Designing a minibinder for a cyanobacterial peptidase A2 domain protein

The target is a peptidase A2 domain-containing protein from Cyanophyceae, possibly represented here by a single domain.

Target sequence: MGTHQYTFLDSNIPPIPLLSVHLATPGLEPRRTIETQAILDTGSDCTLIPLPLLMQVNARIIGRSMRIPVAGNNAIAIPHLVGLQFDQYNLAGIEVFSCPIDDIGELLIIGRDLMNRYRIEFDGQNLAFTIF

Starting binder: ELEILESFLKEMEEAVEAGDLDRAEKVAEKYKDKLNSLPLPEAKILAKMIKQPNVPKEVTYSQMIQFSEEMIAQLN

Predicted starting complex, target first:
């Protein structure tokens, strides 16, 4: 169980639930890991990761690209297998989609494909969220 | 555009199989503009892969091969 504080990006923007995560080479003994942050986004069907980050950890391309709507445009998404670590969880291989930075920027988006695996509490009054 | 992708894939696979990263880099530069000019948005992603910082070159070339194989499969 991990409780996290919301993050203030700008004084004029409501704070957002950013989760610290490690991306890793898929498998039980990952060769590469990087630490980054991801937003928990119930409005996203799938988990989207900037292509350069998936390349940095040598994530595995596992299928054909597809087009998905991102911010009113159709972006090309490439399915990858990647390791994901946060709190007590160590997922050795999950399917995520990469998009170029031009389409999604540098933001990692954890979508419902991953969020629905966990009980998550968003406490807006305390600006905190908990993954059980 | 299939012809350009197949030529790129063949030359890159040969360089990587030989363990010749200098040759692989020359292949990437030779095809960068050709791939970027194709009417396939997917081909532009290959050109972007070449320029990603903080990625070991052997990983970059392996990822380009994997993605090229998937693009060719989609076109066939």
């Amino acid at each position: 169980m991990g409780t996290h504080q919301y993050t203030f990006l700008d004084s004029n923007i409501p704070p957002i639930p950013l989760l610290s995560v490690h991306l890793a080479t898929p498998g039980l003994e990952p060769r590469r890991t990087i630490e980054t942050q991801a937003i928990l986004d119930t409005g996203s069907d799938c988990t989207l990761i900037p292509l350069p980050l998936l390349m940095q950890v040598n994530a595995r391309i596992i299928g054909r690209s597809m087009r998905i709507p991102v911010a009113g445009n159709n972006a090309i998404a490439i399915p990858h297998l990647v390791g994901l670590q946060f709190d007590q969880y160590n997922l050795a291989g999950i399917e995520v989609f990469s998009c170029p930075i031009d389409d999604i920027g540098e933001l990692l988006i954890i979508g419902r494909d991953l969020m629905n695996r966990y009980r998550i509490e968003f406490d807006g009054q305390n600006l905190a969220f908990t993954i059980f | 555009e299939l012809e350009i992708l197949e030529s790129f894939l063949k030359e890159m696979e040969e360089a990587v199989e030989a363990g010749d990263l200098d040759r692989a880099e020359k292949v990437a530069e030779k095809y960068k503009d050709k791939l970027n000019s194709l009417p396939l948005p997917e081909a532009k992603i290959l050109a972007k892969m070449i320029k990603q910082p903080n990625v070991p070159k052997e990983v970059t070339y392996s990822q380009m091969i994997q993605f090229s194989e998937e693009m060719i499969a989609q076109l066939n």

The target's site combines hydrophobic side chains (L51, M55, I61, I76, I78) with a loop, N58 to S65, that offers backbone hydrogen bonds. The 76-residue binder meets it with helix 3, helix 4 and the loop between them. All structures and binding outcomes here come from computer prediction, with nothing measured. Mutations always refer to the binder.

1. Problem: True or false: V59N+E70Y binds the target less tightly than the starting design. Solution: False; it is predicted to bind more tightly. On helix 4, N59 keeps valine's contact with target N58 and adds hydrogen bonds to the backbone of target M55 and Q56. Where glutamate touched target G63, Y70 lies against I61 and R64 and hydrogen-bonds to S65. Either mutation could supply the gain, and both enter the running best.

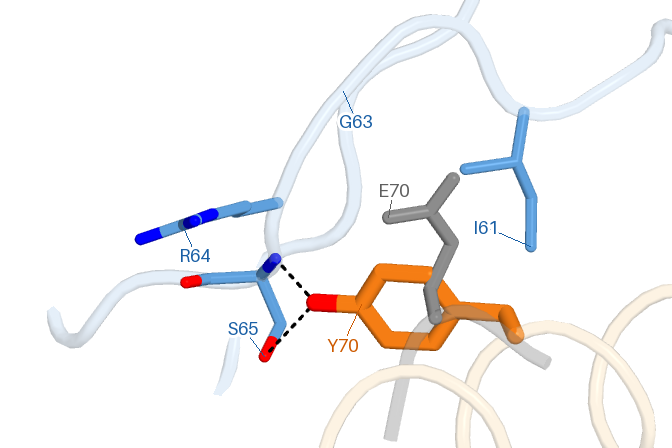
E70Y beside target I61, G63, R64 and S65, with the old side chain gray, the new one orange and target residues blue. Only one of the repeated predictions is pictured each time, with dashes for its possible hydrogen bonds; a bond that most other predictions lack is treated as absent in the text.

2. Problem: Does binding get worse or better with P53F+S62H? Solution: Much worse, most likely. Loop residue P53 only grazes target P52 and Q56, as S62 on helix 4 does target N58, yet the variant cannot be placed reliably. Contacts do not explain this; proline's rigidity may shape the binder's loop.

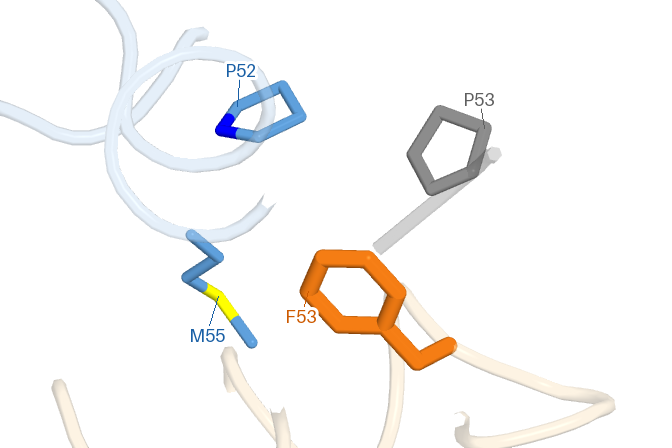
P53F, overlaid on the earlier pose, near target P52 and M55.

3. Problem: Does Q52L+F67S damage the interface? Solution: Yes, predicted binding suffers badly. In the binder's loop, L52 retains target P52 and M55 but loses L51. On helix 4, F67 rests against target I61 and I78, whereas serine scarcely reaches I61. A polar group may suit this greasy patch poorly, though the mutations share the suspicion.

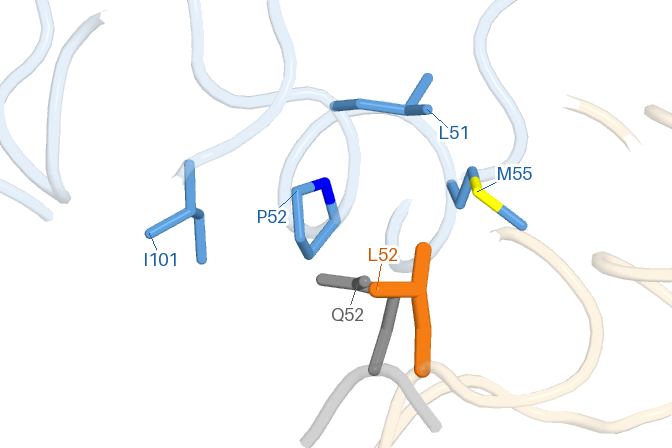
Q52L with target L51, P52, M55 and I101.

4. Problem: True or false: V55L+F67E binds less tightly than the running best. Solution: True, far less tightly in the prediction. No dependable bound arrangement emerges. Glutamate would put a charge beside target I61 and I78, where burial is probably costly, and leucine might crowd the spot where loop residue V55 meets target P52 and M55.

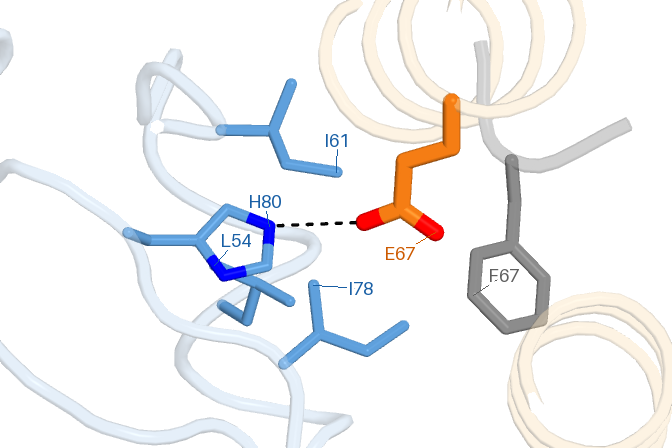
F67E with target L54, I61, I78 and H80.

5. Problem: Is binding worse or better with E42I+Y70H? Solution: Worse, most likely. Isoleucine on helix 3 cannot make E42's hydrogen bond to target S65 and finds no lasting partner. H70 touches target I61 and I62 and bonds to the I61 backbone, but gives up tyrosine's hold on R64 and S65. Losing the S65 bonds from both positions may explain the decline.

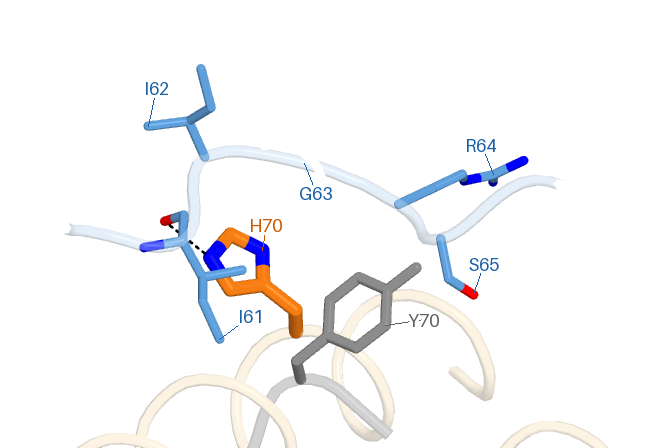
Y70H along target residues I61 to S65.

6. Problem: Would M49A+Q66M harm the interface? Solution: Yes, binding is expected to suffer greatly. The binder's placement becomes uncertain. Alanine removes most of the helix 3 side chain that covers target L51 and M55. On helix 4, methionine cannot reproduce Q66's hydrogen bond to the target's I61 backbone. Either loss could be responsible.

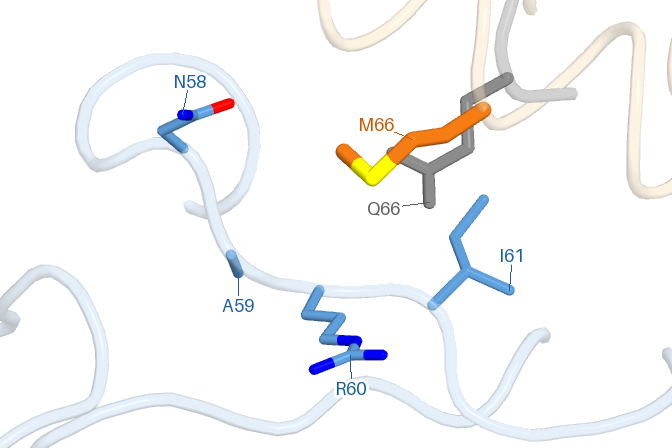
Q66M with target N58, A59, R60 and I61.

7. Problem: True or false: V55Y+Q66A weakens binding relative to the running best. Solution: True, predicted binding is far weaker. The model settles on no trustworthy complex. Tyrosine may be too bulky for valine's place against target P52 and M55, while alanine lacks Q66's reach toward target R60 and I61 and its hydrogen-bonding amide.

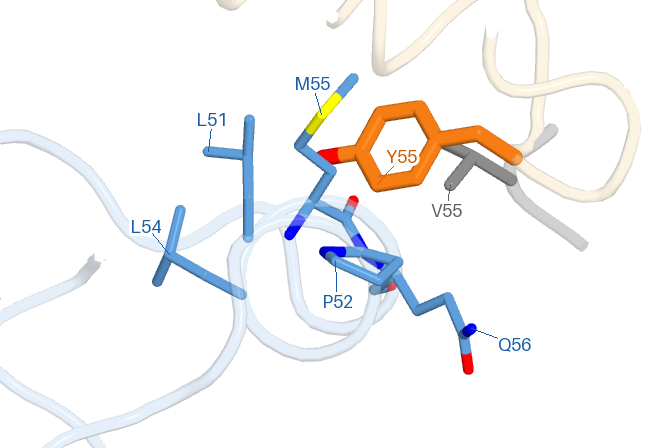
V55Y, overlaid on the earlier pose, near target P52, M55 and Q56.

8. Problem: Does M49Q+P53I make binding worse or better? Solution: Much worse, the model suggests. It finds no convincing binding position. Glutamine is about as long as methionine but brings a polar amide to target L51 and M55, a plausible mismatch. Replacing P53 may also loosen the binder's loop.

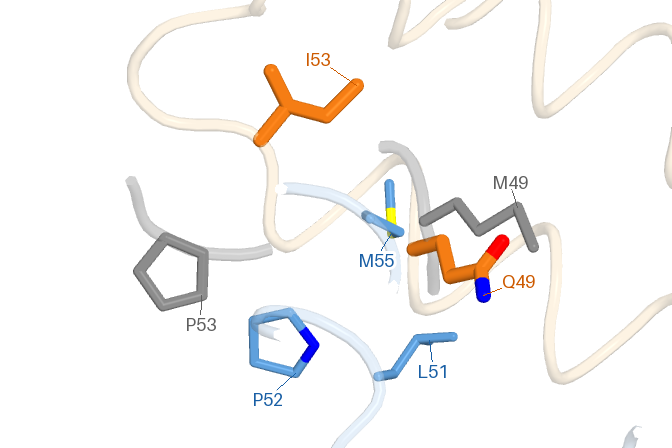
M49Q+P53I, overlaid on the earlier pose, near target L51, P52 and M55.

9. Problem: Can you tell whether Q52D+Q63N damages the interface? Solution: Yes, modelled binding suffers severely. No reliable placement remains. Q63 on helix 4 touches target M55 and hydrogen-bonds to N58 and the A59 backbone; asparagine, one carbon shorter, may not reach them. Aspartate would also set a charge beside Q52's nonpolar partners, target L51, P52 and M55.

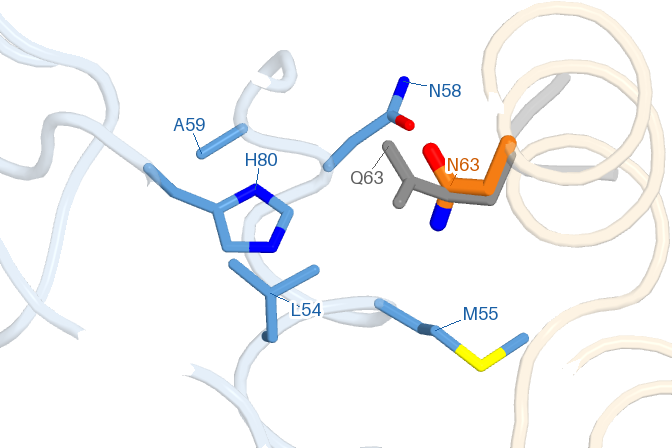
Q63N, overlaid on the earlier pose, near target M55, N58, A59 and H80.

10. Problem: True or false: P53L+Q63E binds less tightly than the running best. Solution: True, by a wide predicted margin. The bound geometry is uncertain. Glutamate keeps glutamine's length but loses its hydrogen-bond donor, which may matter at target N58 and A59. The simultaneous loss of the binder's P53 prevents a firm attribution.

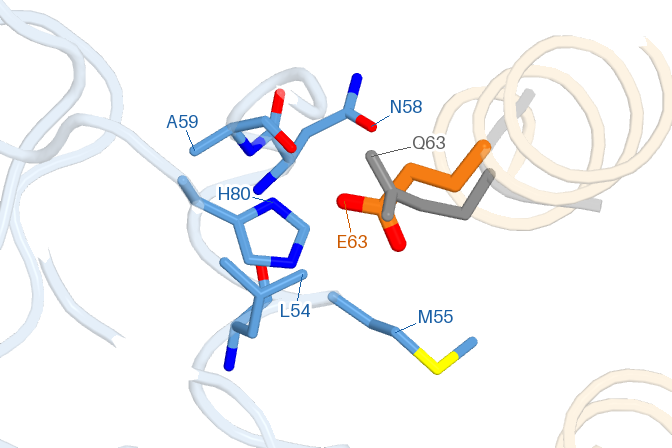
Q63E, overlaid on the earlier pose, near target M55, N58, A59 and H80.

11. Problem: Does binding get worse or better with N59H+Q66G? Solution: Far worse, most likely. The variant has no well-defined docking. Glycine removes Q66's bond to the target's I61 backbone and may destabilize helix 4. Whether histidine preserves N59's bonds to target M55 and Q56 cannot be judged from this design.

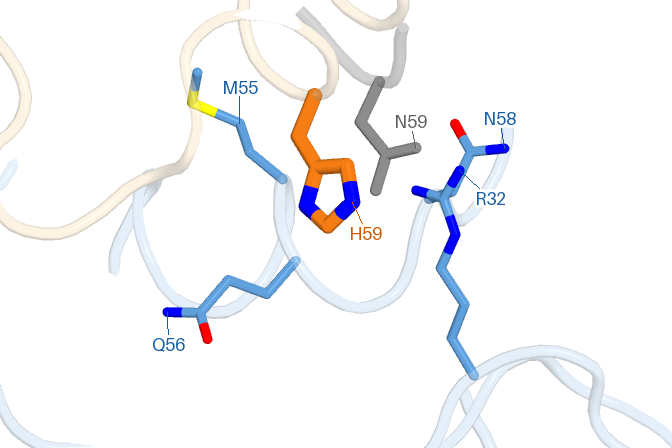
N59H with target R32, M55, Q56 and N58.

12. Problem: Does Q63L+F67Y hurt the interface? Solution: Yes, computed binding falls sharply. The model cannot position the binder with confidence. Leucine cannot form Q63's hydrogen bonds to target N58 and A59, and tyrosine adds a hydroxyl near target I61 and I78. Both changes may mismatch the local polarity.

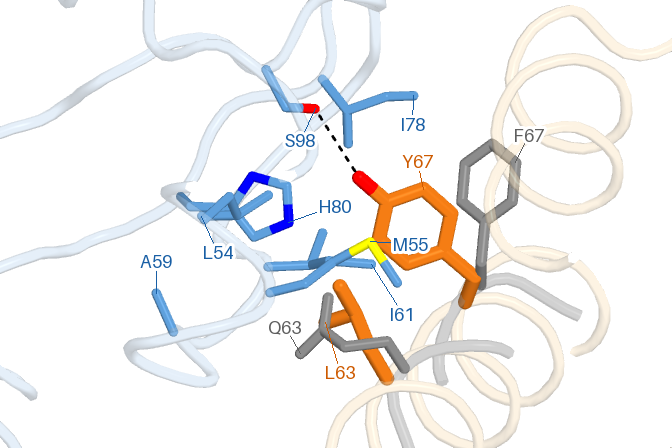
Q63L+F67Y with target M55, A59, I61, I78 and H80.

13. Problem: True or false: I45V+F67V binds less tightly than the running best. Solution: False; predicted binding is roughly equal. V45 on helix 3 keeps isoleucine's contacts with target L51, I76 and I78. V67 loses steady contact with target I61 and I78, while other contacts shift both ways. The aromatic ring therefore seems dispensable, but the running best stays unchanged.

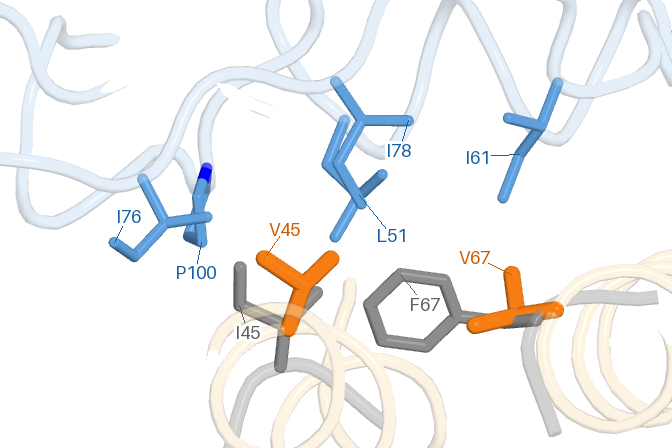
I45V+F67V with target L51, I61, I76, I78 and P100.

14. Problem: Is binding worse or better with T60I+F67L? Solution: Better, most likely. On helix 4, I60 meets target M55 as threonine does, but its wholly nonpolar surface may suit methionine better. L67 keeps target I78 and releases I61. Elsewhere, binder P56 reaches target R32 and binder Y70 bonds to the target's I62 backbone, though some contacts, including ones with target L51, disappear. Neither mutation can be credited alone; both join the running best.

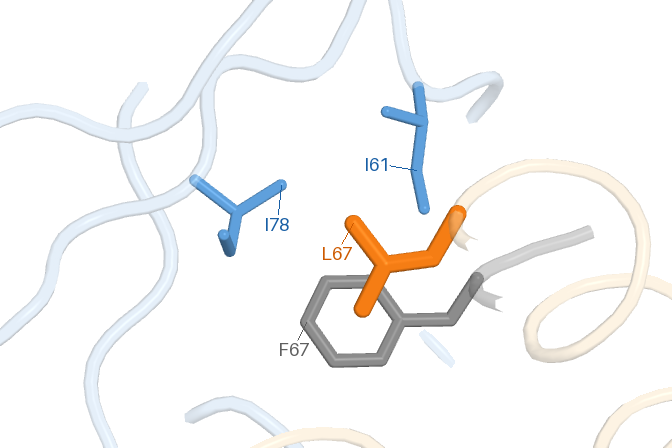
F67L with target I61 and I78.

15. Problem: Would Q52Y+N59H damage the interface? Solution: No, binding is expected to hold about level. Y52 adds target L51 to glutamine's contacts with P52 and M55. H59 preserves asparagine's bonds to the backbone of target M55 and Q56, hinting that Q66G is the larger problem in design 11. Neither mutation is carried forward.

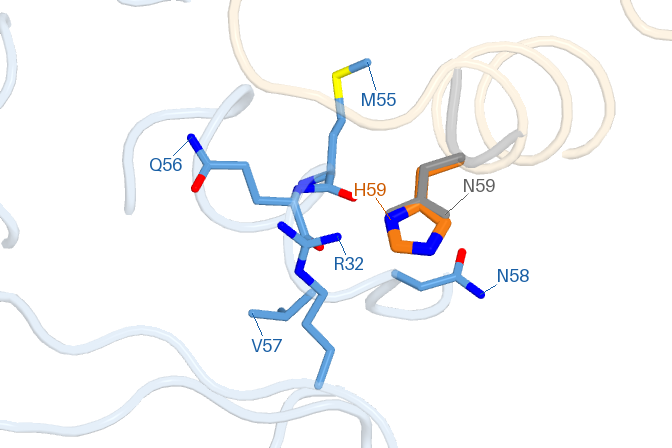
N59H with target R32, M55, Q56, V57 and N58.

16. Problem: True or false: M49L+Q52F binds less tightly than the running best. Solution: True, much less tightly as modelled. No credible bound position emerges. Branched leucine may fit target L51 and M55 less well than flexible methionine. Phenylalanine beside target P52 and M55 could contribute, although design 15 accommodates a ring there.

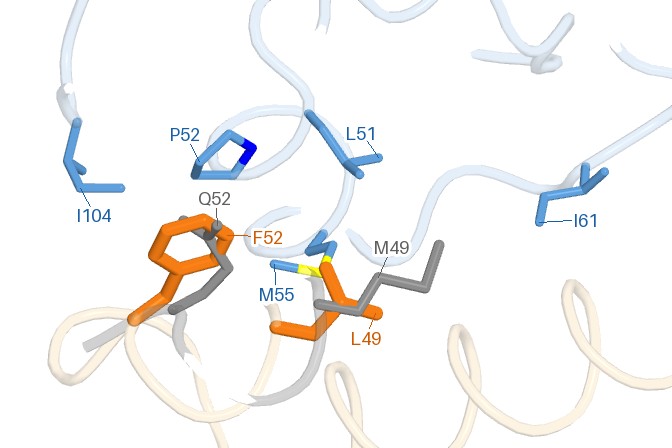
M49L+Q52F with target L51, P52, M55, I61 and I104.

17. Problem: Does K48R+Y70N make binding worse or better? Solution: Worse, most likely. On helix 3, R48 retains lysine's contact with target P100 and salt bridge to D102. N70 merely brushes target I61 and G63, losing tyrosine's broad contact and its bond to the I62 backbone. That makes the smaller residue at position 70 the likelier cause.

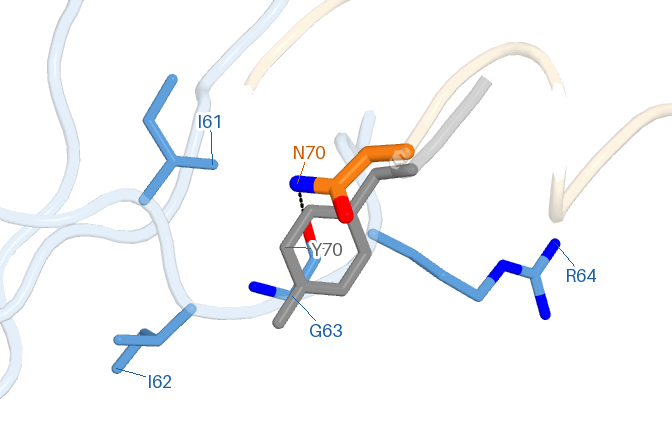
Y70N with target I61, I62, G63 and R64.

18. Problem: Can you tell whether M49L+Y70F damages the interface? Solution: Yes, predicted binding suffers greatly. L49 still touches target L51 and M55. F70 lies against target I61, G63 and R64 but lacks the hydroxyl to bond with the I62 backbone, and binder N59 loses its bond to target Q56. These changes hardly explain so large a drop; M49L, shared with design 16, remains suspect.

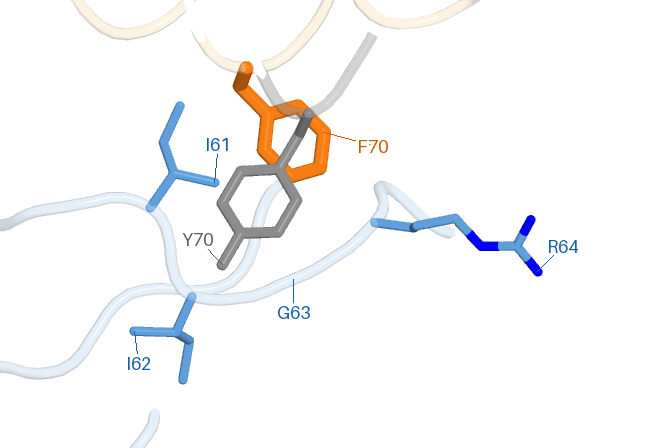
Y70F with target I61, I62, G63 and R64.

The overall best is design 14, carrying V59N+T60I+F67L+E70Y. It is predicted to bind far better than the start, with a confidently modelled interface.

Final binder: ELEILESFLKEMEEAVEAGDLDRAEKVAEKYKDKLNSLPLPEAKILAKMIKQPNVPKENIYSQMIQLSEYMIAQLN

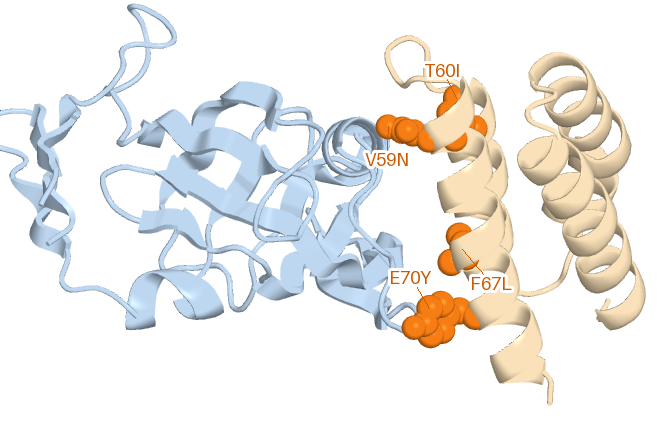
The final complex, with the target pale blue, the binder pale orange and side chains that differ from the start as orange spheres.

The predictions favor a hydrophobic center on the binder: isoleucine or valine at 45 against target I76 and I78, methionine at 49 and isoleucine at 60 against target M55, and leucine at 67 against target I78. Around it, they favor side chains that hydrogen-bond to the target's backbone: asparagine or histidine at 59, glutamine at 63 and 66, and tyrosine at 70. A positive residue at 48 pairs with target D102, and binder E42 bonds to target S65.

They disfavor replacing binder M49, P53, Q63, Q66 or Y70, enlarging V55, or putting a polar or charged group at 67. Because every design changes two residues together, each of these preferences remains an inference.